Student: How does a binder grip a mostly helical surface where leucines, alanines and glycines lie among charged side chains? It has to cover nonpolar patches while accommodating the polar groups around them.

The target is a DUF302 domain-containing protein: MSAPGLITFPSPRSVPETVAQLESALTARGLKIFALINHSDEAEQAGLAMLPTQVILFGSPRAGTPLMLATPSLAIDLPLKALVAEDATGQTWVTLNDPAYLQARHGFPPELLANLAGATTLIQKTLAP

The starting design is an 82-residue minibinder: SLFDLDGLSRKEVEEFFVLFFDNRDDDEIREEFLVFLKKVFEQYKDDPDKRYVDLIIDLLMAFQMNDEEVHDRSINKMKKLN

Computed backbone of the complex, before any changes:
Amino acid sequence: MSAPGLITFPSPRSVPETVAQLESALTARGLKIFALINHSDEAEQAGLAMLPTQVILFGSPRAGTPLMLATPSLAIDLPLKALVAEDATGQTWVTLNDPAYLQARHGFPPELLANLAGATTLIQKTLAP
Amino acid sequence: SLFDLDGLSRKEVEEFFVLFFDNRDDDEIREEFLVFLKKVFEQYKDDPDKRYVDLIIDLLMAFQMNDEEVHDRSINKMKKLN
Repeated sequence: MSAPGLITFPSPRSVPETVAQLESALTARGLKIFALINHSDEAEQAGLAMLPTQVILFGSPRAGTPLMLATPSLAIDLPLKALVAEDATGQTWVTLNDPAYLQARHGFPPELLANLAGATTLIQKTLAP
Repeated sequence: SLFDLDGLSRKEVEEFFVLFFDNRDDDEIREEFLVFLKKVFEQYKDDPDKRYVDLIIDLLMAFQMNDEEVHDRSINKMKKLN
């Protein structure tokens, strides 16, 4: 069970394969990949061991700009992020901020949740076997 | 929300996506869309015709991104499957 405010899905693939799959699915639907952060590579370069761990920063200015105009503080939590990480058993997990958590944190109008909710559904569908 | 969702037919799903998109600037409609999306995806996520699930995702993304061209194209494809 992940922390409150997080949504987690299993992936049947390795971390690198899951990242490639998600990048392909997100870009196919018009979402932009803003950045990829490879925490485990950074750890290795620092001489530390870490199981494969990457974060995809993704989104759409079309969907996200109205939210940030309505509630500027949300910009600290956008673009959306997908954490792709292997656990101690070798299982890959994909974790996102729950859009409801972001709404509770920043207080943006609840009708604007519709601008964020699709990413969760797209990722869930993409990761299904 | 206000929808009685004891299972929606594929035709009803099509009709609701049209209704929601046509009224996408209405605040109550946008909140009801979230309830609809959750129930439709749970009902159809394991559908053996993956093209239908892909169209549900396309229509959801068109709503989220206010993309009329993707919406219209996806509805036309859904009509052919329904």

Tutor: The binder meets that surface with its second and third helices. All structures and binding outcomes here come from computation, not measurement. Each design modifies the best one so far, the incumbent, and is compared with it.

Student: On the binder's third helix, Asp54 forms salt bridges with target Arg29 and Lys125, while Ile57 rests against both, plus Thr121 and Leu122. Does changing aspartate 54 to glutamine and isoleucine 57 to methionine weaken or strengthen binding?

Tutor: It greatly weakens predicted binding, and no reliable pose emerges. Losing the charge pairs could matter, as could the more flexible methionine, but their effects can't be separated.

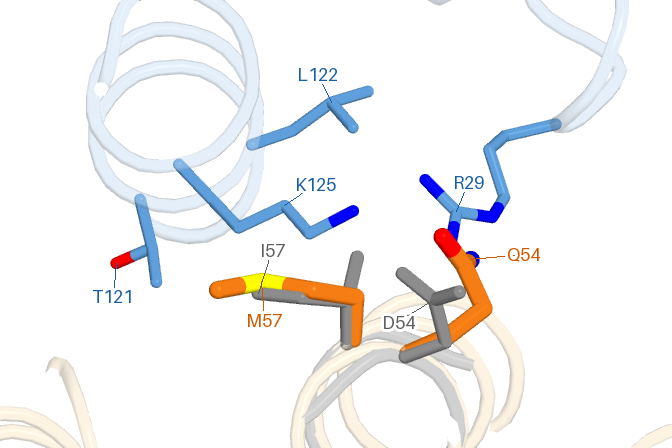
Aspartate 54 to glutamine and isoleucine 57 to methionine are overlaid on the incumbent's pose, with old side chains gray, new ones orange, and target Arg29, Thr121, Leu122 and Lys125 blue. Throughout, dashed lines are the polar contacts of just the one model drawn; the text counts only contacts that most of the models share.

Student: On the same helix, Val53 touches target Lys125, and Gln64 hydrogen-bonds to the backbone of target Asn115 and Gly118. Would valine 53 to tyrosine with glutamine 64 to valine be a gain or a loss?

Tutor: A large predicted loss, with the binder's placement uncertain. Valine's side chain cannot make those hydrogen bonds, though the bulky tyrosine may also contribute.

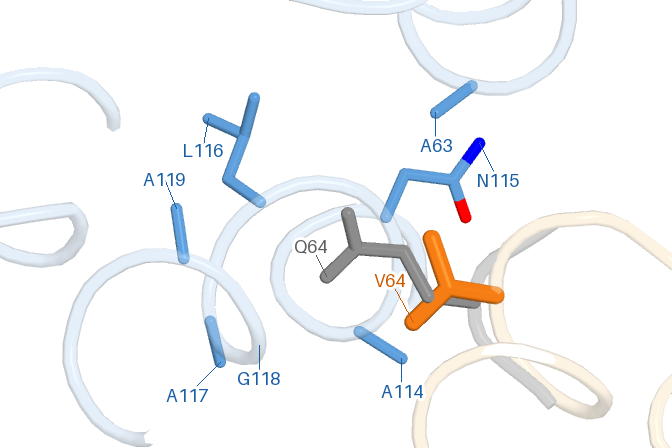
Glutamine 64 to valine is overlaid on the incumbent's pose near target Asn115, Leu116 and Gly118.

Student: Binder Leu60, a turn from Ile57, lies against target Gly118 and Thr121. Does isoleucine 57 to tryptophan with leucine 60 to serine give better affinity than the incumbent has?

Tutor: No, far poorer computed affinity, without a dependable pose. Tryptophan may crowd its site while serine leaves the neighboring surface uncovered.

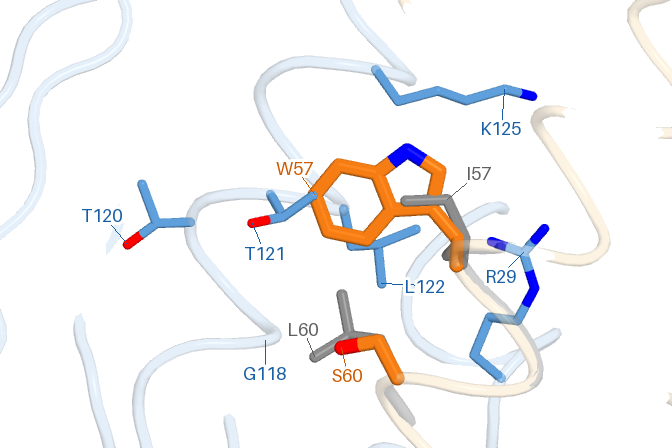
Isoleucine 57 to tryptophan and leucine 60 to serine are overlaid on the incumbent's pose near target Gly118, Thr121 and Leu122.

Student: Leu34, on the binder's second helix, contacts target Leu113 and Ala114. Pair leucine 34 to tyrosine with glutamine 64 to tyrosine, replacing that backbone-bonding amide. Which binds more tightly, this design or the incumbent?

Tutor: The incumbent, by a wide predicted margin. The new contacts are uncertain, but two large rings may be hard to fit so near the target's backbone.

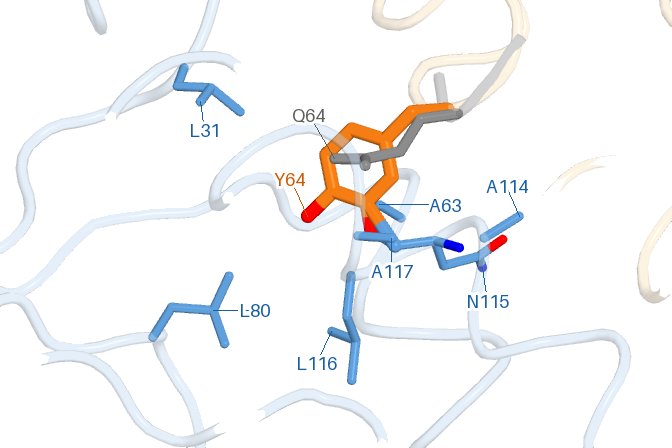
Glutamine 64 to tyrosine is shown near target Ala114, Asn115 and Leu116.

Student: Binder Asp27 sits against target Glu111, a like charge. Does aspartate 27 to histidine, with isoleucine 57 to tyrosine beside target Leu122, weaken or strengthen binding?

Tutor: It sharply weakens modelled binding, leaving no trustworthy pose. Any relief of repulsion may be outweighed by the ring at position 57.

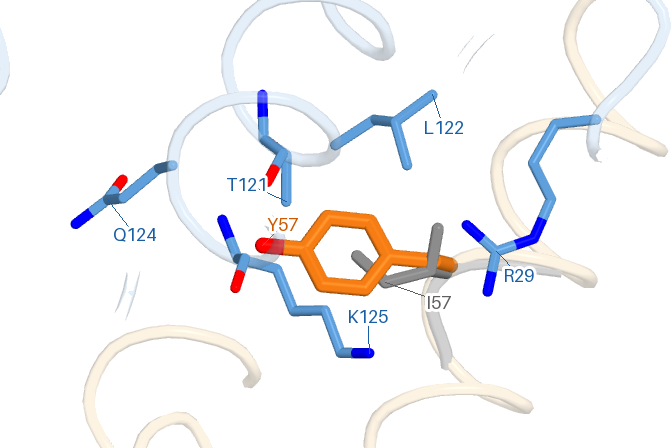
Isoleucine 57 to tyrosine is overlaid on the incumbent's pose near target Arg29, Leu122 and Lys125.

Student: Binder Ile57 and Leu60 both touch target Thr121. Would isoleucine 57 to arginine with leucine 60 to valine be a gain or a loss?

Tutor: A large computed loss, with no clear binding arrangement. Arginine would bring positive charge near target Arg29 and Lys125, and valine may have too little reach.

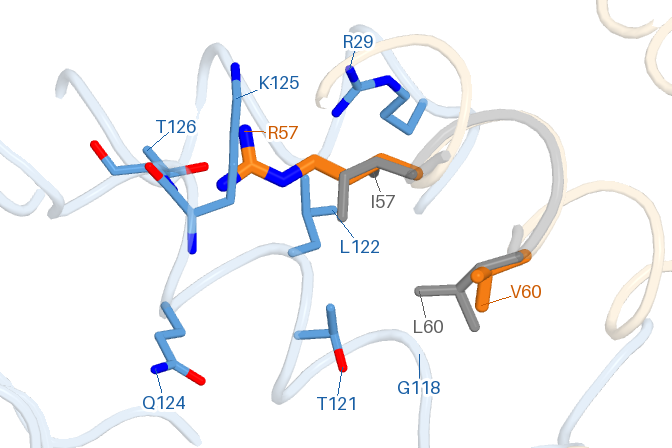
Isoleucine 57 to arginine and leucine 60 to valine are overlaid on the incumbent's pose near target Arg29, Thr121 and Lys125.

Student: At those same contacts, does isoleucine 57 to aspartate with leucine 60 to glutamine give better affinity?

Tutor: No, much poorer predicted affinity, and the pose is unresolved. An acid might seem suited to the positive neighbors, but giving up two hydrophobic side chains probably costs more.

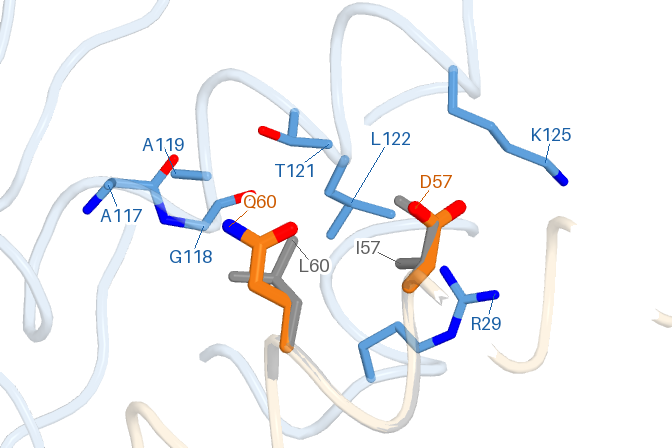
Isoleucine 57 to aspartate and leucine 60 to glutamine are overlaid on the incumbent's pose near target Arg29, Gly118 and Lys125.

Student: Leu37, on the binder's second helix, only grazes target Thr121. Compare leucine 37 to glutamate with the incumbent, still the starting design: which binds more tightly?

Tutor: The glutamate design is predicted to, by far, and becomes the incumbent. Glu37 lies against target Ala117 and hydrogen-bonds to Thr121 and the Gly118 backbone, apparently turning a marginal contact into a polar anchor. Nearby packing shifts, and binder Gln64 gains a bond to the backbone of target Ala119.

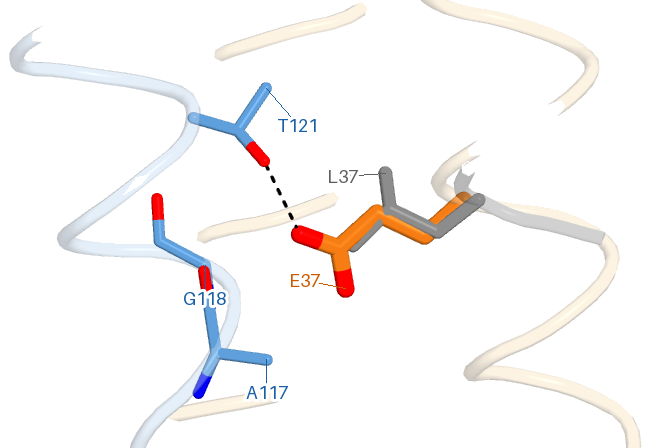
Leucine 37 to glutamate is shown with target Ala117, Gly118 and Thr121.

Student: Binder Asp27 still faces target Glu111, and binder Met65 touches target Gly30, Leu31 and Ser60. Does aspartate 27 to proline with methionine 65 to leucine weaken or strengthen binding?

Tutor: It strengthens predicted binding, so both mutations carry forward. Pro27 touches Glu111 without a charge, while Leu65 keeps only the Gly30 contact. Reduced repulsion is a plausible reason, though neither mutation is tested alone.

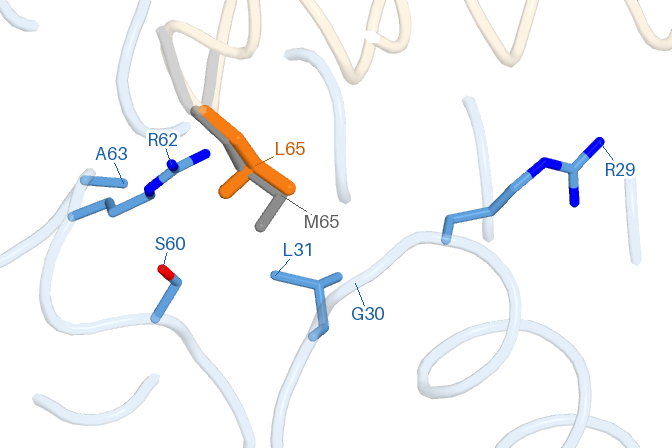
Methionine 65 to leucine is shown with target Gly30, Leu31 and Ser60.

Student: With binder Pro27 against target Glu111, would proline 27 to lysine be a gain or a loss?

Tutor: Neither one in the predictions, so proline stays. Lysine touches Glu111 but forms no salt bridge. Perhaps removing the negative charge matters more here than supplying a positive one.

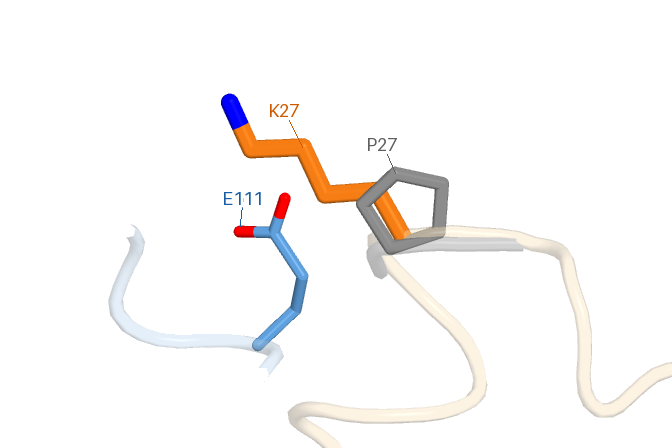
Proline 27 to lysine is shown beside target Glu111.

Student: In this incumbent, Ile57 contacts target Arg29, Thr121, Leu122 and Lys125. Does isoleucine 57 to tyrosine alone give better affinity?

Tutor: No, far poorer expected affinity. Tyrosine reaches the same residues, but binder Leu60 loses touch with target Thr121. The ring may disturb the local fit, even though the backbone of binder Asp54 gains a hydrogen bond to target Arg29.

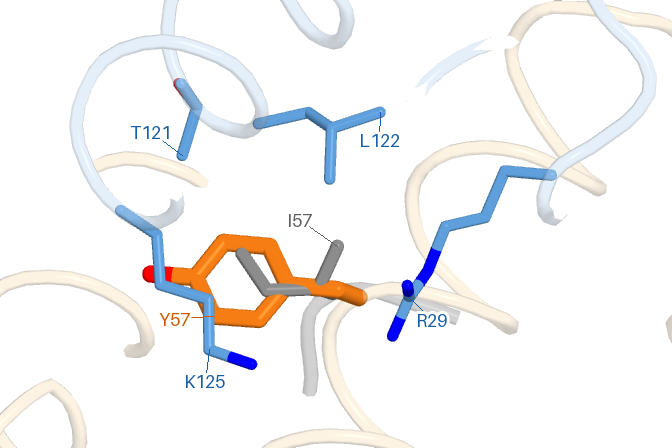
Isoleucine 57 to tyrosine is shown among target Arg29, Thr121, Leu122 and Lys125.

Student: Binder Glu31 touches target Pro110 and the like-charged Glu111, while binder Glu37 bonds to target Gly118 and Thr121. Which binds more tightly, the incumbent or glutamate 31 to tyrosine with glutamate 37 to threonine?

Tutor: The incumbent does, as modelled. Tyr31 hardly reaches Glu111, and Thr37 makes no lasting target contact. Threonine is probably too short to replace glutamate's hydrogen bonds, although either mutation could contribute.

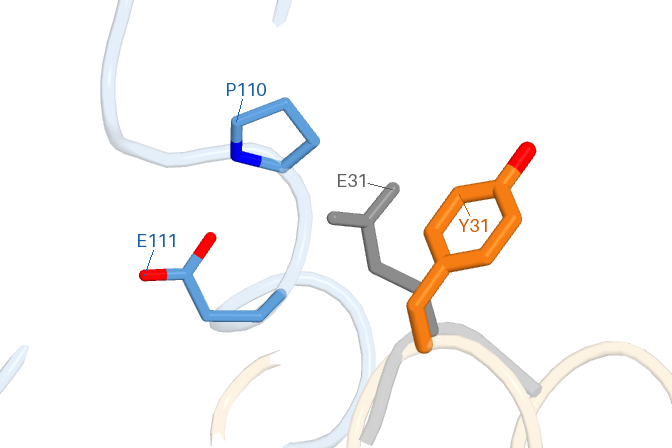
Glutamate 31 to tyrosine is shown with target Pro110 and Glu111.

Student: Binder Leu34 contacts target Leu113 and Ala114, and binder Leu60 now touches only target Thr121. Does leucine 34 to valine with leucine 60 to isoleucine weaken or strengthen binding?

Tutor: It strengthens computed binding, making this the incumbent. Val34 keeps both contacts and adds target Ala117, which binder Glu37 gives up. Ile60 rests on target Gly118, and binder Glu42 gains a hydrogen bond to target Gln124. Side chains that branch near the backbone may fit these small residues better, but the credit belongs to the pair.

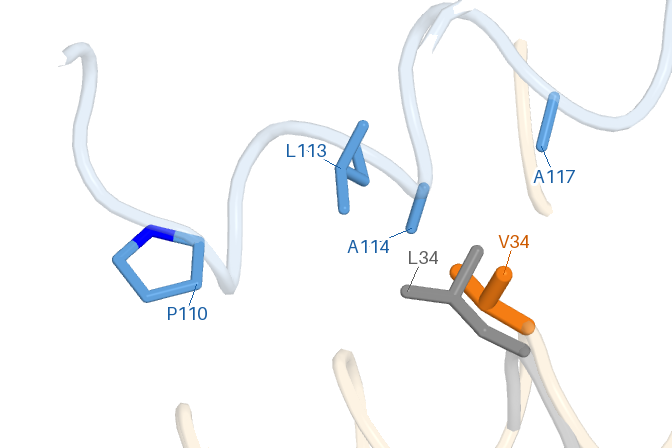
Leucine 34 to valine is shown with target Leu113, Ala114 and Ala117.

Student: Binder Leu65 touches target Gly30. Would leucine 65 to proline be a gain or a loss?

Tutor: A large predicted loss. Pro65 contacts target Arg62 and makes a backbone hydrogen bond to it, but binder Ile60 loses target Gly118, and binder Gln64 loses its Gly118 bond and its contact with target Leu116. Proline probably distorts the third helix, displacing those neighbors.

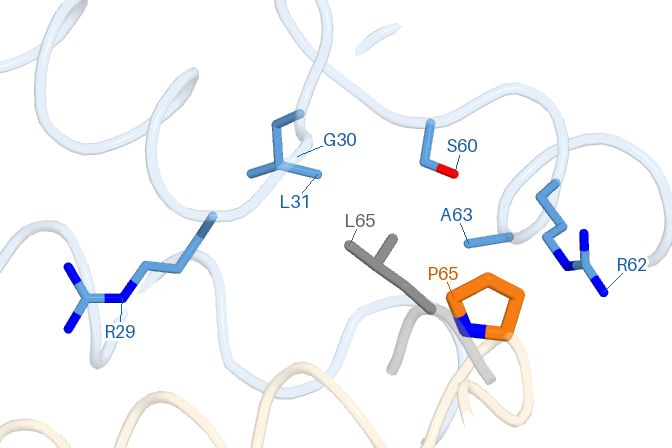
Leucine 65 to proline is shown near target Gly30 and Arg62.

Student: Binder Ile60 rests on target Gly118. Does isoleucine 60 to methionine give better affinity?

Tutor: No, poorer predicted affinity. Methionine keeps Gly118 and adds target Thr121, so the contacts don't explain the drop. Holding a flexible chain still may carry a cost.

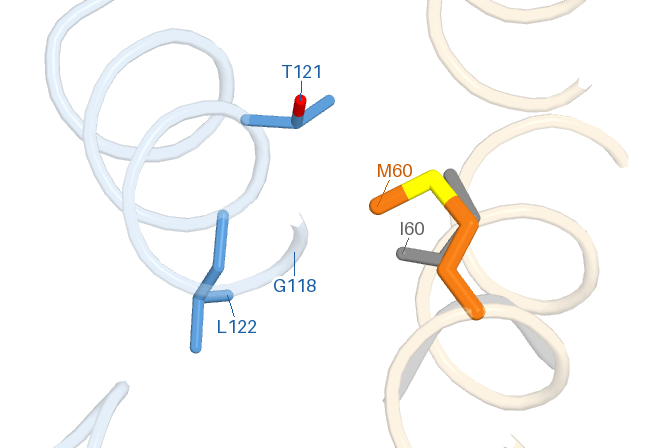
Isoleucine 60 to methionine is shown with target Gly118, Thr121 and Leu122.

Student: Binder Ile57 still lies against target Arg29, Thr121, Leu122 and Lys125, and binder Leu65 against target Gly30. Compare isoleucine 57 to lysine plus leucine 65 to glutamine with the incumbent: which binds more tightly?

Tutor: The incumbent, by a large computed margin. The new design has no convincing pose. Both mutations sacrifice hydrophobic character, and lysine may be repelled by its positive neighbors.

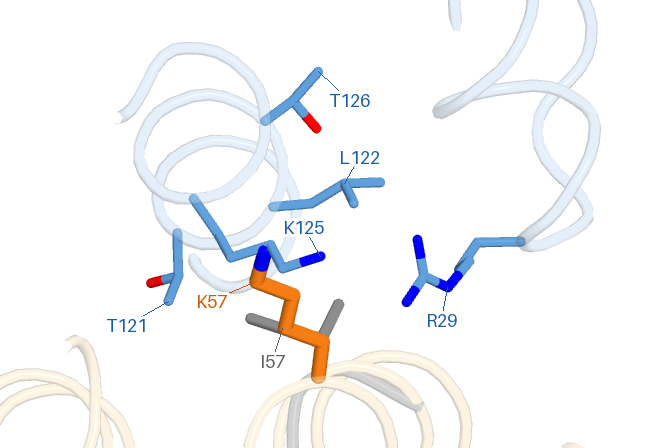
Isoleucine 57 to lysine is overlaid on the incumbent's pose near target Arg29, Leu122 and Lys125.

Student: Which design is best overall?

Tutor: The one carrying Pro27, Val34, Glu37, Ile60 and Leu65, predicted to bind far better than the start: SLFDLDGLSRKEVEEFFVLFFDNRDDPEIREEFVVFEKKVFEQYKDDPDKRYVDLIIDLIMAFQLNDEEVHDRSINKMKKLN

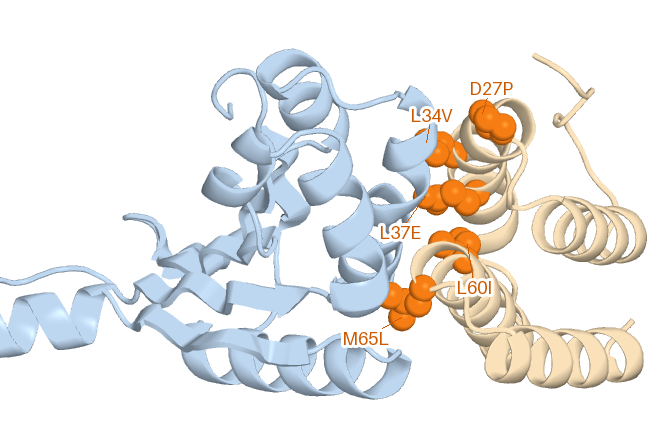
The whole final complex shows the target in pale blue and the binder in pale orange, with side chains that differ from the start as orange spheres.

Student: What does this target want from a binder?

Tutor: The predictions favor compact hydrophobic packing flanked by hydrogen bonds. On the binder, that means isoleucine at 57, where every design with a replacement fares far worse, and valine at 34 paired with isoleucine at 60. Glutamate at 37, bonding to target Thr121, is the clearest single gain, while glutamine at 64 reaches the target's backbone.

Binder Asp54 and Asp58 pair with target Arg29, Asp54 also with Lys125, and binder Arg30 bonds to target Glu111 and Asn115. Binder Phe41 and Met61 add packing, though none of these supporting roles is tested alone. Position 27 accepts proline or lysine about equally.

The predictions argue against an aromatic ring at 57, methionine at 60 and proline at 65. On the less direct evidence of paired mutations, they also disfavor charge at 57, polar side chains at 60 and losing the amide at 64.